# Antibody variants against a DUF4440 domain-containing protein

Target, a DUF4440 domain-containing protein from Actinomycetes: MPDANTDADADAAVTSAAGSAVTSAVTSTDVSAVTSTDVSADVSAGAAQADAEAISAGIDDMYDAFLRADRARFDGHLHAEVTTWESHLPGPLRTRAELDAYRDERDRSGARPALAGLSAWDKRIDVWGDTGVARYVLVAEPHDGPAEHSRVTDVLRRADGVWLIVHHHSELLGS

Starting antibody Fv, with heavy and light chains each numbered sequentially: VH: QVQLVQSGAEVKKPGASVKVSCKASGYTSTADHIHWVRQAPGQGLEWMGYIDLGNENTKYNEKFKGKATMTSDTSASTAYMELSSLRSDDTAVYYCARSTRGRHILDYWGQGTTVTVSS VL: DIVMTQSPSTLSASVGDRVTITCKASQSIYSGLAWYQQKPGKAPKLLISDASTLQSGVPSRFSGSGSGTEFTLTISSLQPDDFATYFCQQRRDSPKTFGQGTKLEIK

Modelled complex:
């Protein structure tokens, strides 16, 4: 979820402005896999691994969409009722409508941050049925100056075969 | 399969300029970065910068600002690096290498372009 | 700049040996380290990304470990094709600095 409202921090806005995601507190104990006449166990573990890979790819696609200023593609990864806690926006939990309003103003004012890079590193993803959690370091690289690193927790739900972020929490690491 | 093909070797006199090309093939419109890496004779690898092929944004190693200029032709999937005001210590092999989506992991490398600067 | 320091600078070993090359970062780079192999006259080749992820097509005798500031490349049973120079590189910050290299020579 992109948001740097209170700080007006163009560099830091990247991690919060780009980031939005969701969490589950449970490690996937069902990530085991078996194939053969015990196909159900292999299929279950393979399916959980495939789900983790899909979540990972979706997060990467979301941040690529941000780099391309493709808001529609970015929003394809967000649940309609996504909530966020962003490192550069003090205050209560932000709703989807509040996120939309912030981004509408950012886009109207031309305040969208310009980055050389934005990527999720060191992802750890756990899946339990239709719930997933992704924890990673979001790295935003401005054209000049040092990269910014944020710890991110994304909670996701699967709906109609698509993994959608229902909650995103980011914390900026030592700047 | 991704492949990076660089332009051929160049011999230049001090004060001249050279432009090295790096054509990427084997994939369609991704937001890849092309990095440039220098290796002087008998020396290690030295990162020079990158250019984002999708939006043409650049990041330079400060050491090479003013020496190197990176550009691209996104429609031809080709990156360029121009070295200006060449000196004998610019003699090196210059590599291009790709990373995907700002990850900065150099998974495919060009064959290198030898630039020799001598009087 | 984040300084990457490899040790040893040169390593002599025999076929079949287990060899270890280390790379130390001047500050935490999390897991943002890659290992490359370079043979004379050739471009570097990616072996390991993200400290420990083996690239497709790289023999399983290669492995990487570490996080933060200290990283290790291990070749479990050295083969003739492995005699080369090895470089680590950090991706955390620009400039994306390399280590100085470790030349692995036949004993």
């Amino acid at each position: 979820m992109p948001d740097a409202n209170t700080d007006a921090d163009a560099d830091a806005a990247v991690t919060s402005a780009a980031g939005s995601a969701v969490t589950s507190a449970v490690t996937s104990t069902d990530v085991s896999a078996v194939t053969s006449t015990d196909v159900s166990a292999d299929v279950s573990a393979g399916a959980a691994q495939a789900d983790a890979e899909a979540i990972s790819a979706g997060i990467d696609d979301m941040y690529d969409a941000f780099l391309r200023a493709d808001r529609a593609r970015f929003d394809g990864h967000l649940h309609a009722e996504v909530t966020t806690w962003e490192s550069h926006l003090p205050g209560p939990l932000r709703t989807r409508a509040e996120l939309d309003a912030y981004r509408d103003e950012r886009d109207r004012s031309g305040a969208r941050p310009a980055l050389a890079g934005l990527s999720a590193w060191d992802k750890r993803i756990d899946v339990w049925g239709d719930t997933g959690v992704a924890r990673y370091v979001l790295v935003a690289e401005p054209h000049d100056g040092p990269a910014e690193h944020s710890r991110v927790t994304d909670v996701l739900r699967r709906a109609d075969g698509v993994w959608l972020i229902v909650h995103h929490h980011s914390e900026l690491l030592g700047s | 399969q991704v492949q990076l093909v660089q332009s051929g070797a160049e011999v230049k006199k001090p004060g001249a300029s050279v432009k090295v090309s790096c054509k990427a093939s084997g994939y369609t419109s991704t937001a890849d970065h092309i990095h440039w890496v220098r290796q002087a004779p008998g020396q290690g690898l030295e990162w020079m910068g990158y250019i984002d092929l999708g939006n043409e944004n650049t990041k330079y190693n400060e050491k090479f600002k003013g020496k190197a200029t990176m550009t691209s032709d996104t429609s031809a999937s080709t990156a360029y690096m121009e070295l200006s005001s060449l000196r004998s210590d610019d003699t090196a092999v210059y590599y291009c290498a790709r990373s995907t989506r700002g990850r900065h992991i150099l998974d495919y490398w060009g064959q290198g372009t030898t630039v020799t600067v001598s009087s | 700049d984040i300084v990457m320091t490899q040790s040893p600078s040169t390593l002599s070993a025999s076929v079949g040996d287990r060899v270890t090359i280390t790379c130390k970062a001047s500050q935490s780079i999390y897991s943002g380290l890659a290992w490359y192999q370079q043979k004379p006259g050739k471009a570097p080749k990616l072996l390991i990304s993200d400290a420990s992820t083996l690239q497709s097509g790289v023999p399983s005798r290669f492995s990487g470990s570490g996080s933060g500031t200290e990283f290790t490349l291990t070749i479990s049973s050295l083969q003739p094709d492995d005699f080369a120079t090895y470089f680590c590189q950090q991706r955390r910050d620009s400039p994306k600095t390399f280590g100085q290299g470790t030349k692995l020579e036949i004993k």

All structures and binding outcomes were computed, not measured.

Trial 1. After light D93→W, the binder was predicted to hold the target far more loosely than the starting design did. The CDR-L3 aspartate had hydrogen-bonded to the backbone of target A147. The variant could not be placed reliably; perhaps the indole was too bulky for this target loop.

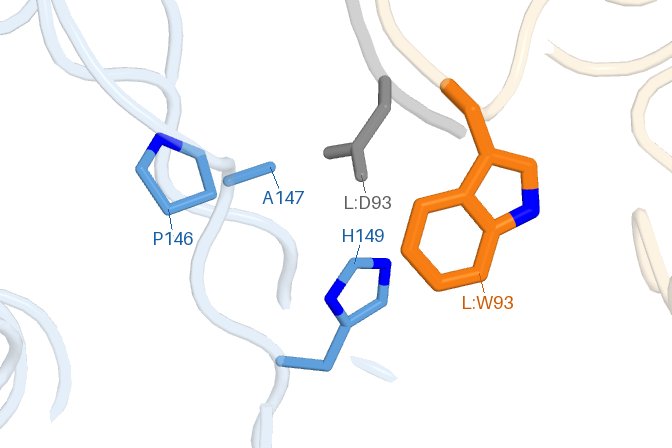
Light D93→W beside target P146, A147 and H149, with the old side chain gray, the new one orange and target residues blue. Only one of the repeated predictions is pictured each time, with dashes for its possible hydrogen bonds; the text goes by what most predictions agree on, which may be fewer bonds.

Trial 2. With heavy N57→S, predicted binding was essentially unaffected, and the replacement was not kept. The CDR-H2 asparagine had hydrogen-bonded to target H143 and the backbone of target L115. The shorter serine only grazed them, suggesting that those bonds were dispensable or offset by new light-chain bonds to target H149.

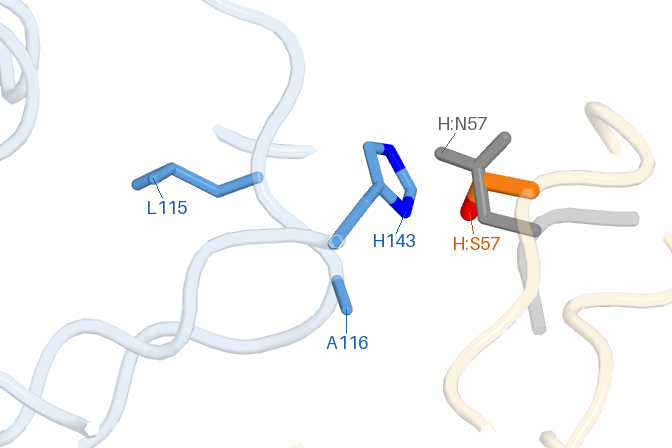
Heavy N57→S beside target L115, A116 and H143.

Trial 3. Heavy R103→P likely left binding unchanged and was not retained. Proline removed a CDR-H3 positive charge near target K123 but made no lasting contact itself. Any relief from repulsion may have been cancelled elsewhere, since heavy H104 lost its hydrogen bond to target E141.

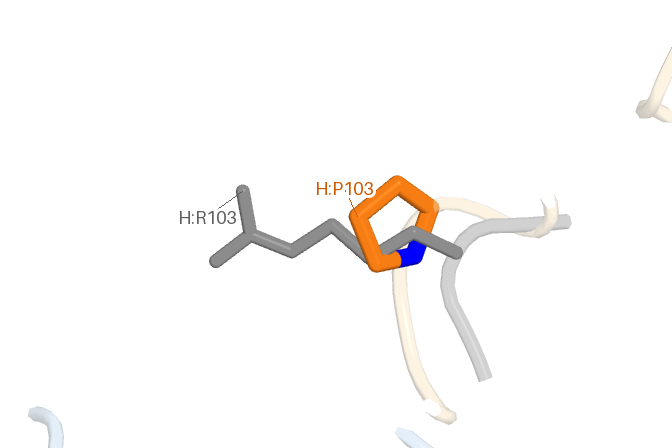
Heavy R103→P, with the old binder laid onto the new pose and no target residue near enough to draw.

Trial 4. The replacement was heavy R101→F, and the predicted outcome was a decline in binding. This CDR-H3 arginine had only brushed target D60, D64, L118 and S119. No dependable pose emerged for the variant, but the two aspartates plausibly favored a flexible cation over a nonpolar ring.

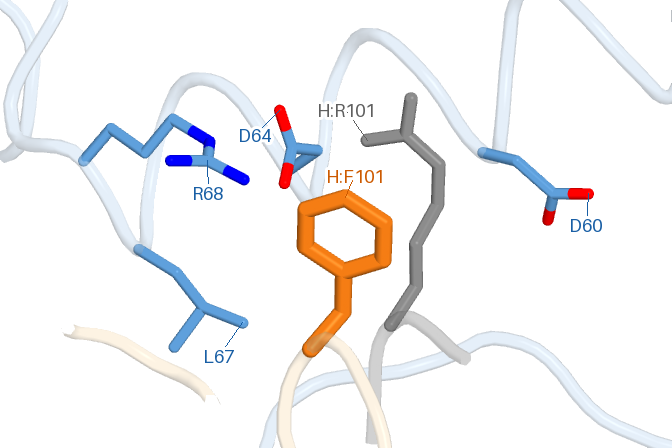
Heavy R101→F beside target D60, D64, L67 and R68.

Trial 5. After heavy T58→R, the modelled binder held on far more loosely than the running best. The CDR-H2 threonine had bonded to target H143 through its backbone, which arginine could in principle also do. With the variant's placement uncertain, the contacts did not explain the loss.

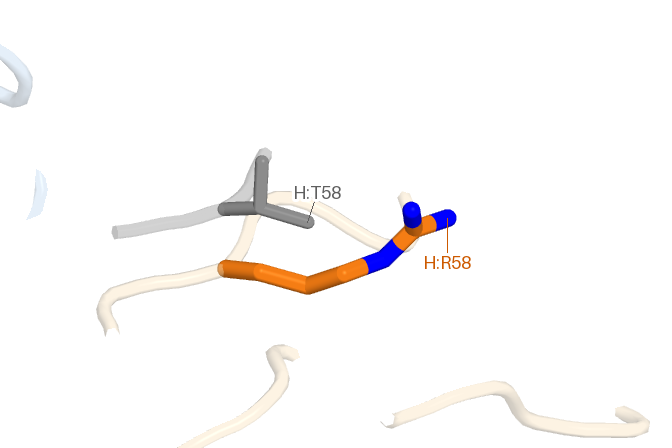
Heavy T58→R, with no target residue near enough to draw.

Trial 6. With heavy D52→R, predicted binding suffered. The CDR-H2 aspartate had formed a salt bridge with target R68. Reversing the charge presumably turned attraction into repulsion, although no trustworthy pose was available to confirm it.

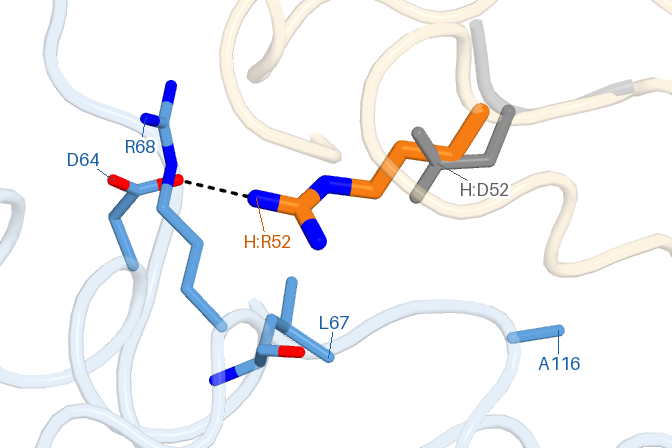
Heavy D52→R beside target D64, L67, R68 and A116.

Trial 7. Light R92→F likely gave better binding, and the variant became the running best. The CDR-L3 arginine had hydrogen-bonded to target H149 and rested against it. Phenylalanine gave up that bond but lay against target W121 and V139 as well as H149, a largely aromatic and nonpolar patch that apparently preferred a ring to a charge.

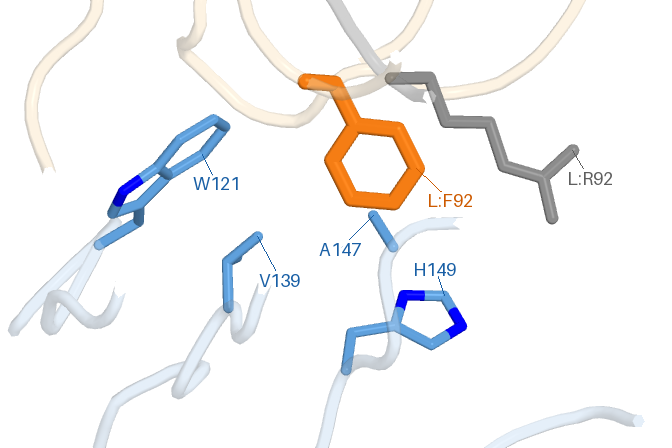
Light R92→F beside target W121, V139, A147 and H149.

Trial 8. Heavy G102→F was introduced, and the computed result was a steep decline in binding. The CDR-H3 glycine had made a backbone hydrogen bond to target S119, in a strand. The variant found no convincing pose, possibly because so close an approach left no room for a large side chain.

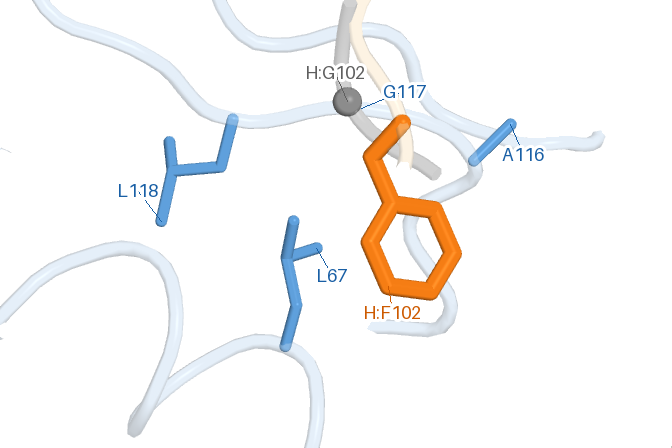
Heavy G102→F, laid onto the earlier design's pose, beside target L67, A116, G117 and L118.

Trial 9. After light D93→N, the binder was expected to hold on about as tightly as the running best, so aspartate stayed. In a shifted pose, asparagine kept the bond to the target A147 backbone and removed a like charge near target E141, but lost packing against target P146 and A147. Taken with the tryptophan result, this suggested that compact size and hydrogen bonding mattered more than charge.

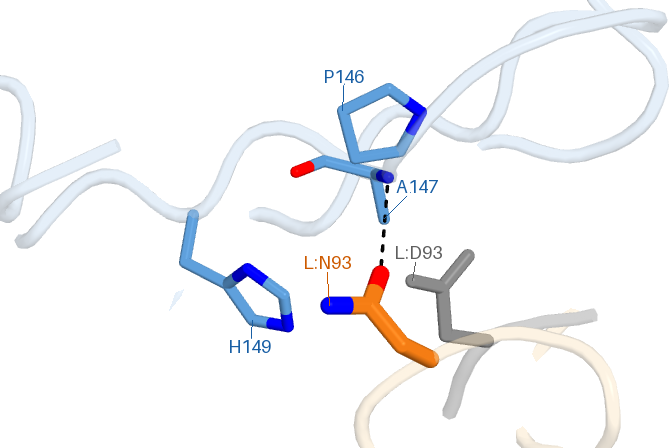
Light D93→N beside target P146, A147 and H149.

Trial 10. With light S31→N, predicted binding improved, and the replacement joined light F92 in the running best. Both serine and asparagine at this CDR-L1 position hydrogen-bonded to target D122, so the local contact did not explain the gain. It may have arisen elsewhere: heavy R101 gained a salt bridge with target D60 and heavy G102 a backbone bond to target W121, although light F92 no longer rested on that tryptophan.

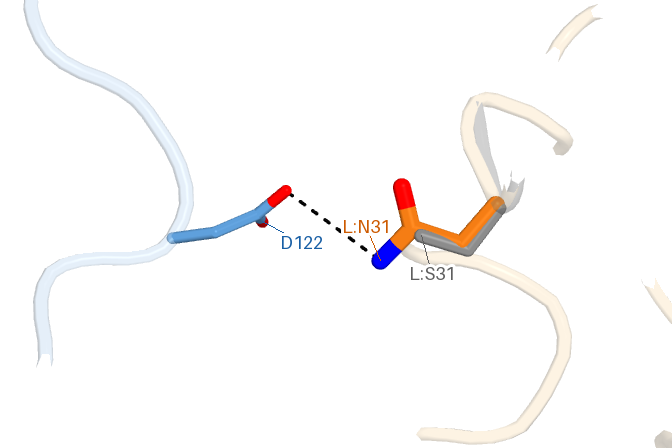
Light S31→N beside target D122, with the old binder laid onto the new pose.

Trial 11. Light R91→Y likely meant worse binding. The CDR-L3 arginine had both lain against target W121 and formed a salt bridge with target D122. Tyrosine preserved the packing but lost the charge pair, and the pose shifted. Packing alone seemed insufficient at this position.

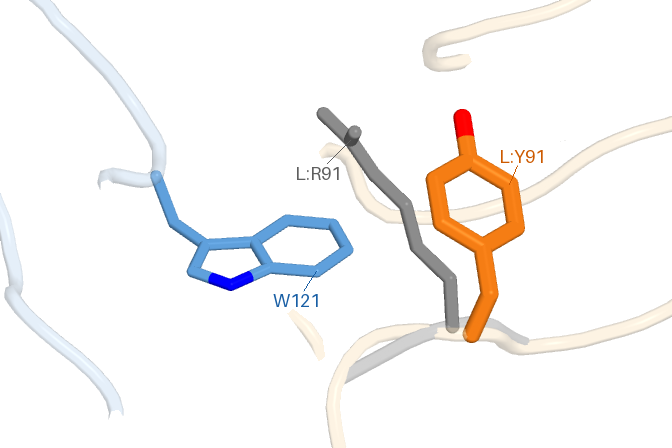
Light R91→Y beside target W121, with the old binder laid onto the new pose.

Trial 12. The binder received heavy G102→P, and the predicted outcome was a decline in binding. The glycine's backbone bond to target W121 disappeared, and proline merely skimmed target S119. Proline has no amide hydrogen and restricts the backbone; together with the phenylalanine result, this pointed to a need for glycine's small size and flexibility.

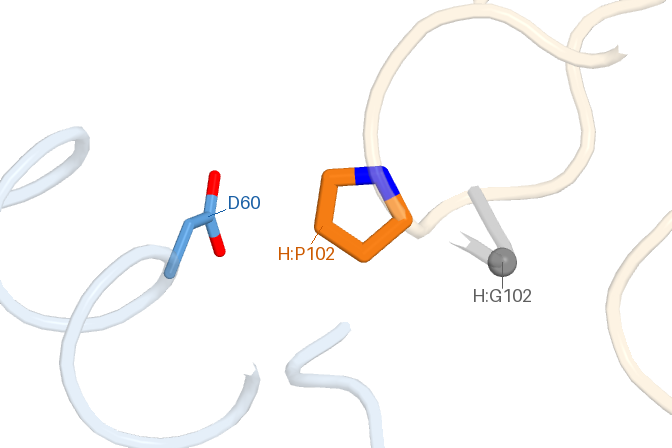
Heavy G102→P near target D60, with the old binder laid onto the new pose.

Trial 13. After light S94→M, the binder was predicted to hold on far more loosely than the running best. The CDR-L3 serine had hydrogen-bonded to target E141. The variant's pose remained unresolved, but methionine lacks the hydroxyl and may have crowded the polar groups around that carboxylate.

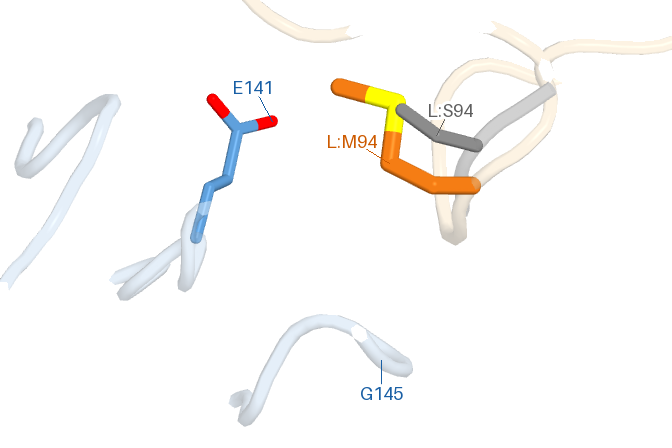
Light S94→M beside target E141 and G145.

Trial 14. With light G32→Y, modelled binding improved, and the replacement was kept. The CDR-L1 glycine had made no consistent target contact. Tyrosine packed against target W121 and hydrogen-bonded to target D122, while heavy G102 regained its backbone bond to target S119. A ring bearing a hydroxyl appeared well matched to these adjacent aromatic and acidic residues.

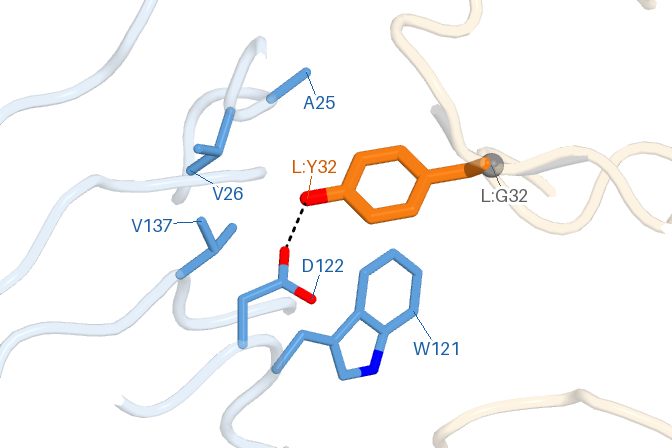
Light G32→Y beside target A25, V26, W121, D122 and V137, with the old binder laid onto the new pose.

The best design overall carried light S31→N/G32→Y/R92→F. Its predicted binding was far better than that of the starting design, and its interface was modelled with moderate confidence.

Final sequences: VH: QVQLVQSGAEVKKPGASVKVSCKASGYTSTADHIHWVRQAPGQGLEWMGYIDLGNENTKYNEKFKGKATMTSDTSASTAYMELSSLRSDDTAVYYCARSTRGRHILDYWGQGTTVTVSS VL: DIVMTQSPSTLSASVGDRVTITCKASQSIYNYLAWYQQKPGKAPKLLISDASTLQSGVPSRFSGSGSGTEFTLTISSLQPDDFATYFCQQRFDSPKTFGQGTKLEIK

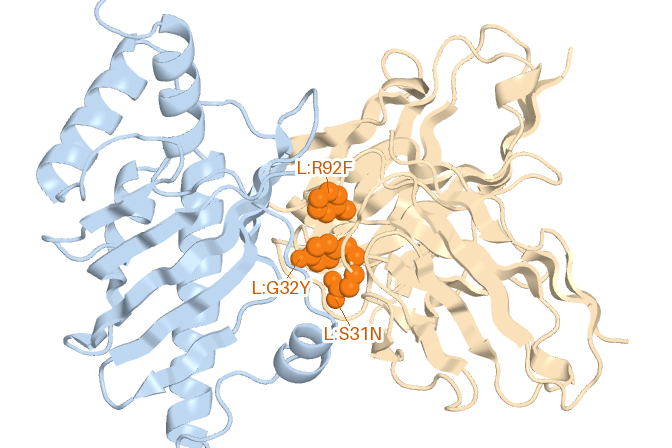
The whole final complex, with the target pale blue, the binder pale orange and side chains differing from the start as orange spheres.

Against this target, the predictions favored aromatic packing combined with polar partners for the acidic residues. Around target W121, D122 and H149, that meant tyrosine at light 32, phenylalanine at light 92 and arginine at light 91, with asparagine preferred to serine at light 31 for less clear reasons. Target E141 was met by hydrogen bonds from light S94, heavy Y50 and heavy H104, and by the charge of light K96. The models also favored arginine at heavy 101 near target D60, glycine at heavy 102 against the target strand, and aspartate or asparagine at light 93. They tolerated serine at heavy 57 and proline at heavy 103. They disfavored arginine at heavy 52 or 58, aromatic rings in place of light R91 or heavy R101, proline at heavy 102, and bulky nonpolar side chains at heavy 102, light 93 or light 94.